Designing a minibinder against RlpA

The starting design is an 83-residue helical minibinder that rests its first and fourth helices against RlpA, a bacterial endolytic peptidoglycan transglycosylase. Every structure and outcome here is a model's prediction, plausible but untested by experiment.

Target: MPFEANAYDQVGRACWYGPRLHGRTTASGEIFNQNRLTAAHQSLPFGTRARVTNLDNGKSVQVKINDRGPHVGNCSIDISRAAARRLDMIKDGNARVRIQAAGR

Starting design: DLDKEFDAIMDILEESDGDKPSTIVKKLEARGSKLSLAIAAKAEAAAADAKGDDKAKIDAFYNAYGYYYDYYEENGSELLKLL

On the binder's first helix, D7 and D11 form salt bridges with target R86, while M10 and E14 lie against target L37. Binder D17, in the following loop, pairs with target R49. The fourth helix runs from target N33, N35 and R36 to target R81 and R85. Substitutions always refer to the binder, and each design is built on and compared with the current lead, initially the starting design.

Q: M10 touches target L37, Y69 touches target R85, and K81 has no lasting contact. Suppose M10L, Y69I and K81D were present. Would this become a poorer binder?

A: No, a better one is predicted, and it becomes the current lead. L10 and I69 keep the same partners, and D81 stays clear of the target. Binder D7 and Y62 gain backbone hydrogen bonds to target R86 and N35, and Y65 settles against N35, though N63 loses its bond to target N33. No single substitution can take the credit.

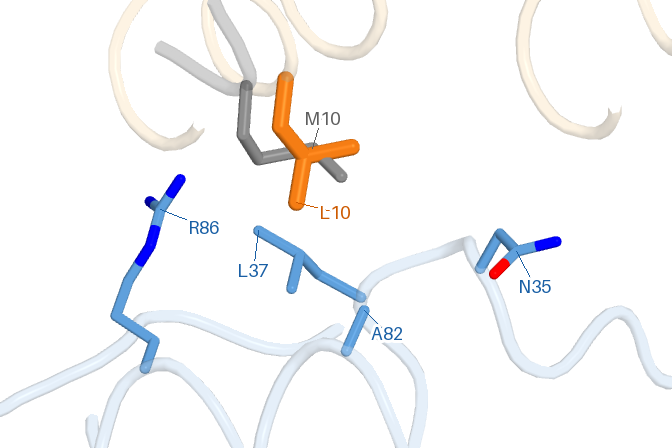
M10L with target N35, L37, A82 and R86; in close-ups, old side chains are gray, new ones orange and target residues blue. These views use one predicted model apiece and draw its polar contacts as dashes; the description keeps to bonds found in a majority of the models.

Q: L10 touches target L37, I69 touches target R85, and E73 pairs with target R81 and R85. Do L10I, I69L and E73S confer improved recognition?

A: No, predicted recognition worsens sharply. L69 still meets R85, but I10 only grazes target N35 and R86, and S73 loses both salt bridges. Lost charge pairing and poorer packing may both contribute.

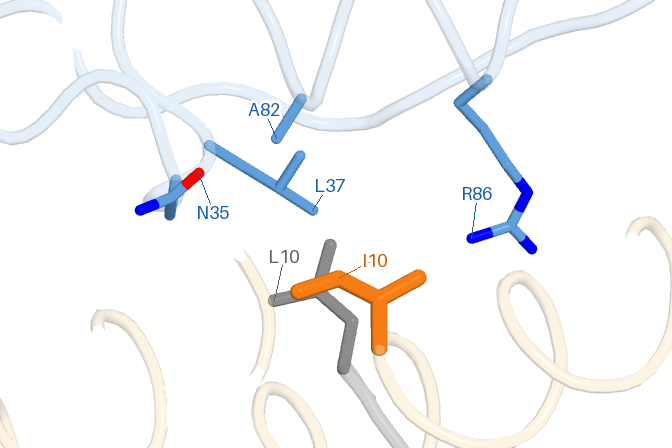
L10I with target N35, L37, A82 and R86.

Q: L10 lies against target L37. Is there any binding benefit from L10D?

A: None. It is a large predicted liability, and the model cannot place the binder reliably. A charge is probably costly beside that hydrophobic leucine.

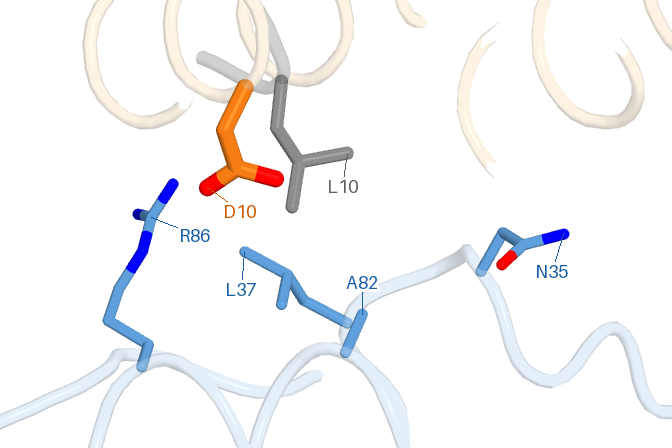
L10D, overlaid on the lead's pose, with target N35, L37, A82 and R86.

Q: D11 pairs with target R86, while E14 touches target L37 and hydrogen-bonds to its backbone. Does the D11Y, E14P variant hold on as well as before?

A: No, it is predicted to hold far less well, with no dependable placement. Tyrosine cannot form the salt bridge, and proline may disrupt the helix.

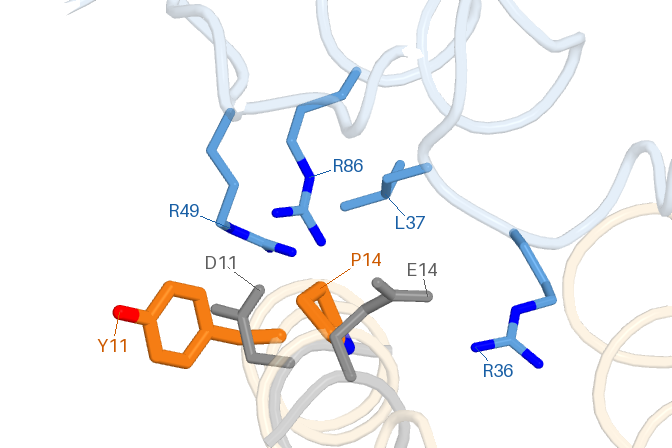
E14P and D11Y, overlaid on the lead's pose, with target R36, L37, R49 and R86.

Q: L10 meets target L37, I69 meets target R85, and E73 bridges target R81 and R85. What is the verdict on L10M, I69Y and E73K?

A: Unfavorable: much weaker predicted binding and an uncertain pose. Two substitutions merely restore starting residues, so suspicion falls on K73, a positive charge where two arginines would repel it.

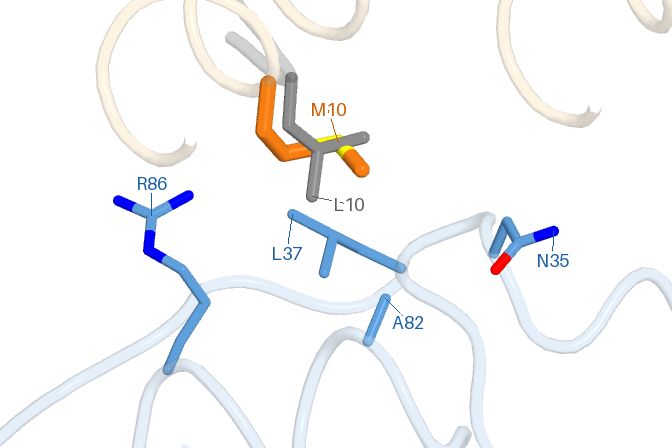
L10M with target N35, L37, A82 and R86.

Q: Y62 lies against target N35 and R36, with a backbone hydrogen bond to N35; D81 has no regular partner. Do Y62D and D81L weaken or strengthen binding?

A: They greatly weaken predicted binding, leaving the pose unresolved. Losing the aromatic ring is the likelier cause, though this design cannot separate the two.

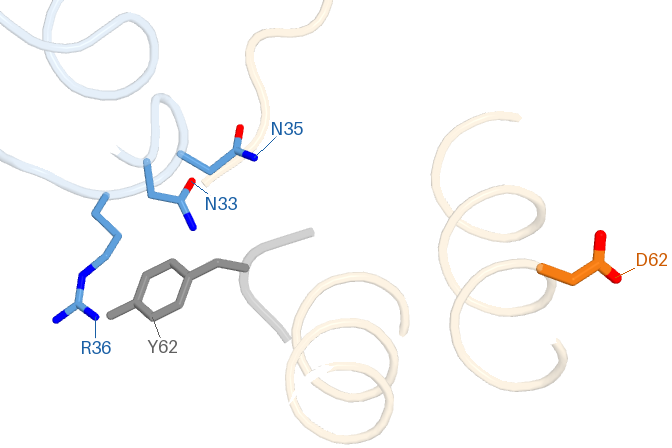
Y62D, overlaid on the lead's pose, with target N33, N35 and R36.

Q: E14 touches target L37 and bonds to its backbone; E78 makes no persistent contact. Suppose E14W and E78D were present. Would this become a poorer binder?

A: No, the model predicts a better one, now the current lead. W14 spreads across target L37, R49, Q62, V63 and K64, while D78 stays off the interface. The D17 bridge to target R49 and the N63 bond to target N33 return, although D7 loses some packing against target R86. The broad ring plausibly drives the gain, but is not tested alone.

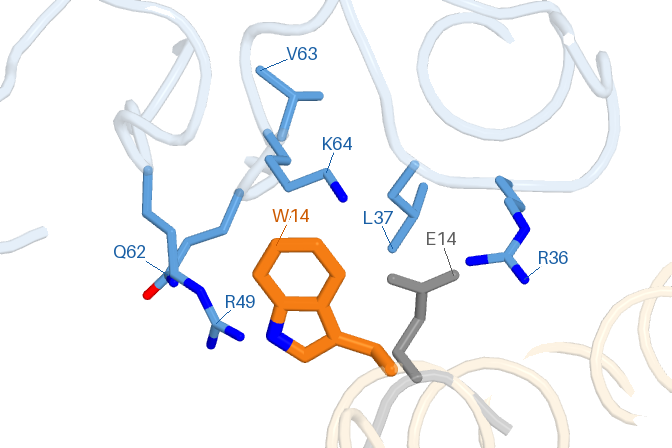
E14W with target R36, L37, R49, Q62, V63 and K64.

Q: D11 forms a salt bridge with target R86. Does D11Y alone confer improved recognition?

A: No, predicted recognition worsens. Y11 finds no lasting partner, and D7 loses its backbone bond to R86. The acid seems to help secure this part of the helix.

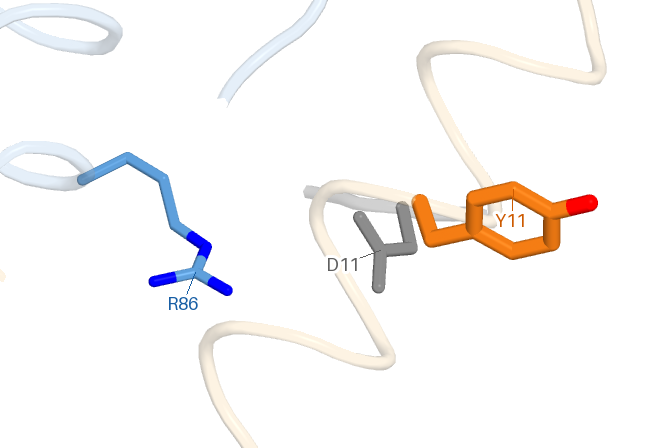
D11Y with target R86.

Q: W14 covers the patch around target L37, Y62 meets target N35 and R36, and E73 pairs with target R81 and R85. Is there any benefit from W14Y, Y62T and E73L?

A: None; the predicted cost is large, and no trustworthy pose emerges. Two side chains shrink and a charge disappears, so the blame cannot be apportioned.

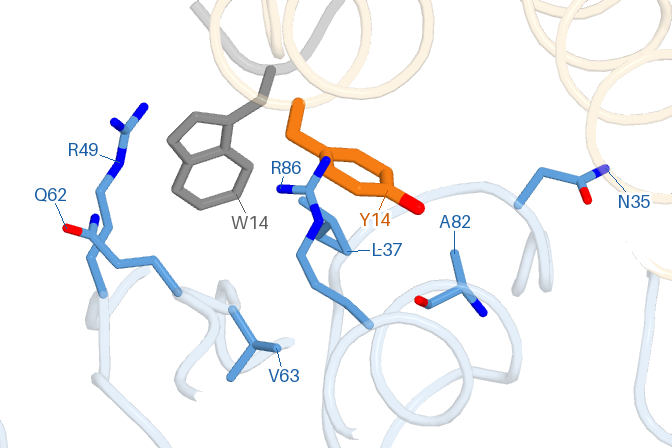
W14Y, overlaid on the lead's pose, with target N35, L37, R49, Q62, V63, A82 and R86.

Q: Y65 only brushes target N35 and R85. Does the Y65H variant hold on as well as before?

A: No, its predicted hold is far weaker and its placement doubtful. Such light contacts do not explain this; perhaps the tyrosine supports the binder's own fold.

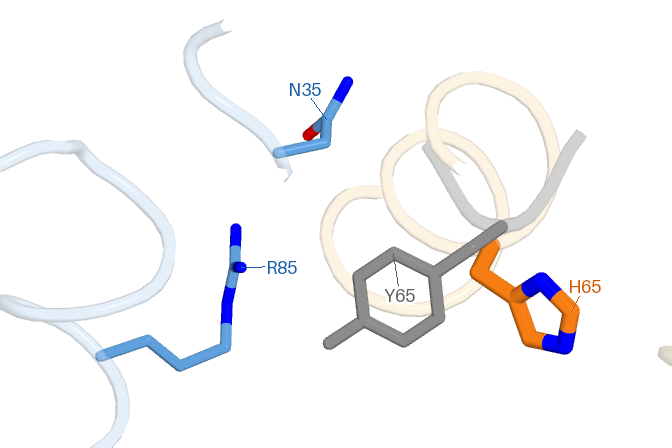
Y65H with target N35 and R85.

Q: Y62 rests against target N35 and R36. What is the verdict on Y62D by itself?

A: Unfavorable: far weaker predicted binding, with no settled pose. Even beside an arginine, a short acid apparently cannot replace the ring's broad surface.

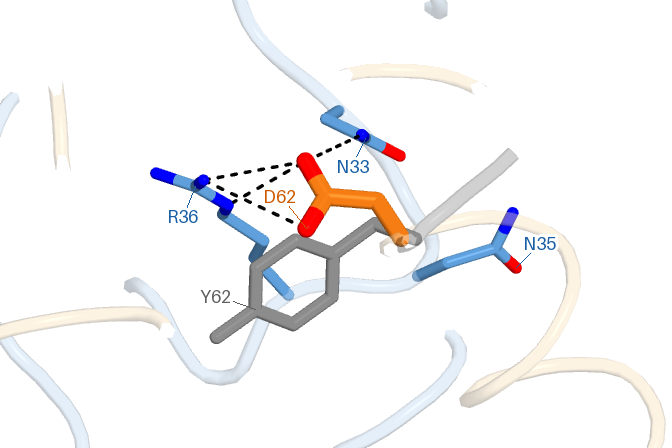
Y62D with target N33, N35 and R36.

Q: L10 touches target L37. Does L10K weaken or strengthen binding?

A: It weakens predicted binding severely, and the pose becomes unreliable. Both charges have now fared badly here, suggesting a need for a nonpolar side chain.

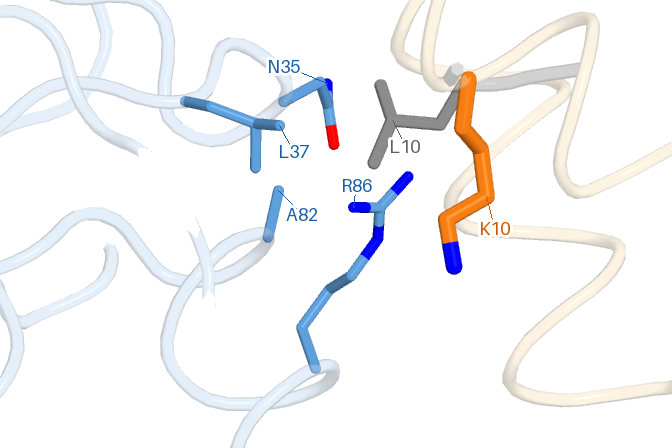
L10K with target N35, L37, A82 and R86.

Q: F6 has no regular target contact, I58 grazes target R36, and E73 bridges target R81 and R85. Suppose F6R, I58T and E73A were present. Would this become a poorer binder?

A: Yes, a much poorer one in the model, which finds no convincing placement. Alanine cannot form salt bridges, and replacing two hydrophobic residues may also unsettle the fold.

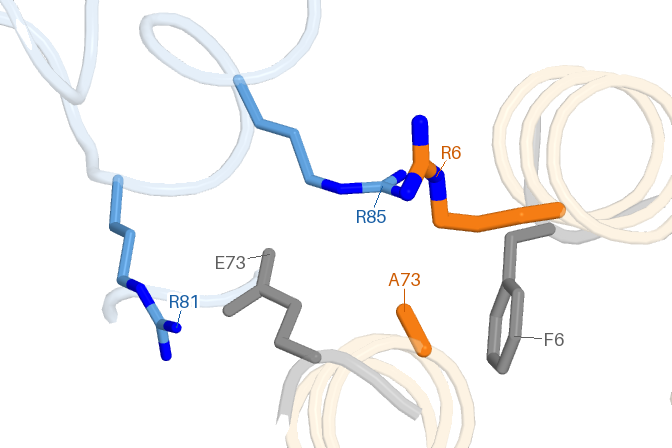
E73A and F6R, overlaid on the lead's pose, with target R81 and R85.

Q: D59 forms a salt bridge with target R36. Does D59L confer improved recognition?

A: Yes, predicted recognition improves, making this the current lead. L59 nestles against target I31 and N33, while binder D17 picks up target R36 and K64. The design seems to gain hydrophobic contact without leaving the arginine unpaired.

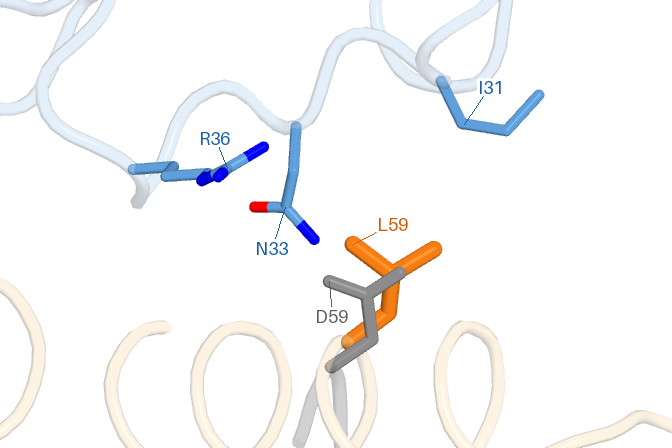
D59L with target I31, N33 and R36.

Q: D7 holds target R86 through a salt bridge and a backbone bond; I69 touches target R85, and E73 pairs with it. Is there any benefit from D7S, I69V and E73A?

A: None. They are a heavy predicted liability, and the pose is uncertain. Removing acids from both helices probably costs two anchors.

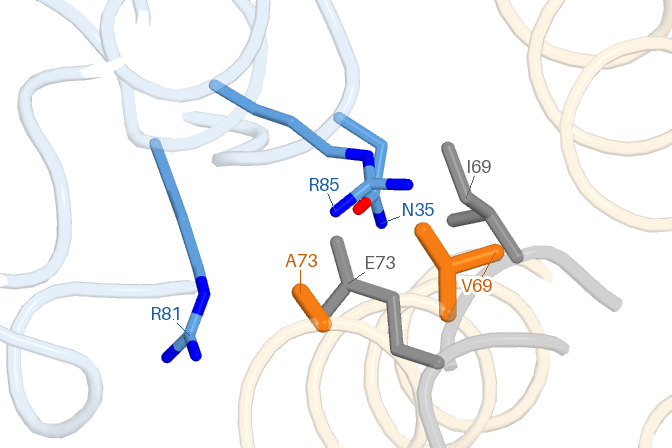
E73A and I69V with target N35, R81 and R85.

Q: D11 pairs with target R86, and N63 hydrogen-bonds to target N33. Does the D11E, N63L variant hold on as well as before?

A: No, it is predicted to hold far less well and cannot be placed with confidence. Leucine cannot supply the side-chain hydrogen bond, and glutamate keeps the charge but changes its reach; either could matter.

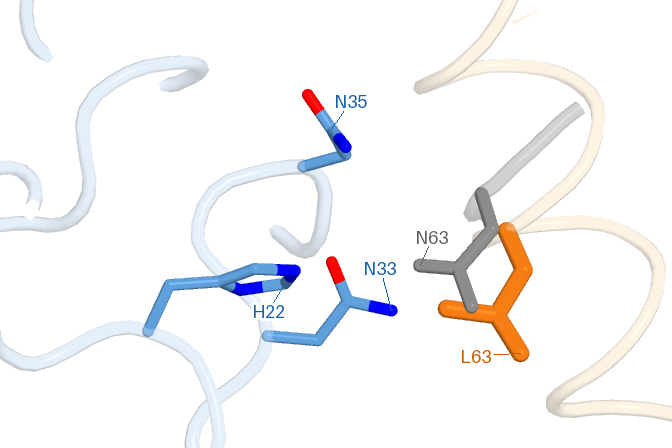
N63L with target H22, N33 and N35.

Q: D7 and D11 pair with target R86, and D17 with target R36 and K64. What is the verdict on D7E, D11Y and D17N?

A: Unfavorable: much weaker predicted binding, without a reliable pose. D11Y already hurt an earlier lead, and neutralizing D17 probably adds to the loss.

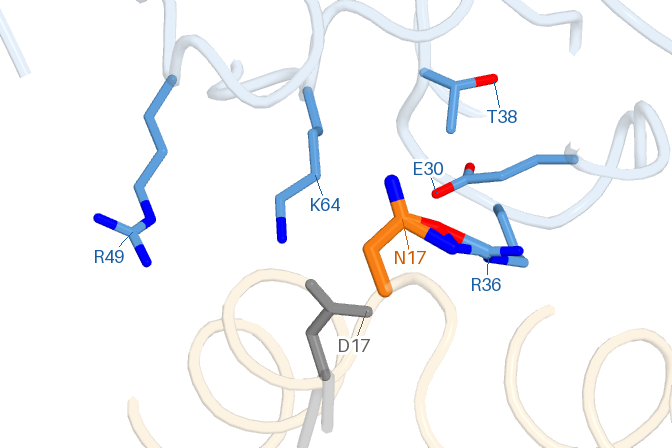
D17N with target E30, R36, T38, R49 and K64.

Q: D17 pairs with target R36 and K64, Y62 meets target N35 and R36, and E73 pairs with target R85. Do D17S, Y62K and E73R weaken or strengthen binding?

A: They weaken predicted binding drastically, leaving the placement in doubt. Two acids and a ring go, and the new positive charges likely repel the target's arginines.

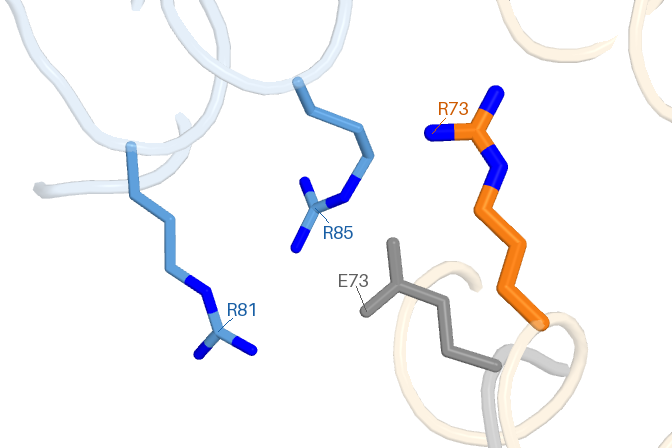
E73R, overlaid on the lead's pose, with target R81 and R85.

The best design overall carries M10L, E14W, D59L, Y69I, E78D and K81D. It is predicted to bind far better than the start, with a confidently modelled interface.

Final design: DLDKEFDAILDILWESDGDKPSTIVKKLEARGSKLSLAIAAKAEAAAADAKGDDKAKILAFYNAYGYYIDYYEENGSDLLDLL

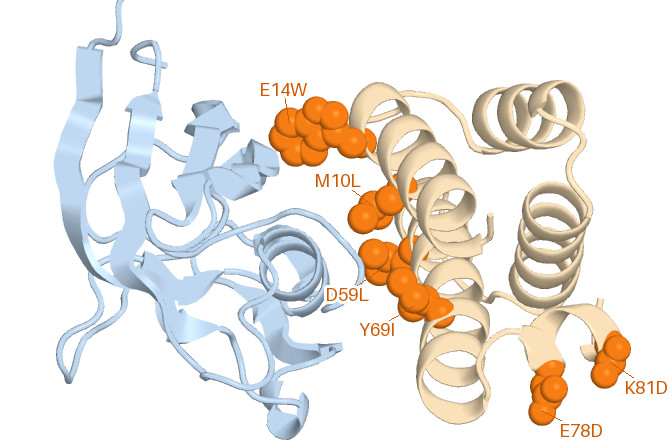
The final complex, with the target pale blue, the binder pale orange and side chains that differ from the start as orange spheres.

What does this target want? The predictions favor hydrophobic and aromatic contacts surrounded by acids. On the binder's first helix, that means leucine at 10 against target L37 and R86, and tryptophan at 14 reaching the target's strands. On the fourth, it means leucine at 59 beside target I31, tyrosine at 62 against target N35 and R36, and tyrosine at 65 despite its light contact. Binder N63 bonds to target N33, and I69 rests against target R85.

Among the acids, binder D7 and D11 meet target R86, D17 meets target R36 and K64, D70 meets target R81 and R85, and E73 meets target R85. Every design replacing E73 fares far worse, though it never changes alone, and D70 is untested. The predictions argue against either charge at 10, tyrosine at 11, aspartate at 62, histidine at 65 and, less directly, proline at 14 or positive charges facing the arginines. Position 59 shows that an acid can still be traded for packing, in this case with another acid taking over its partner.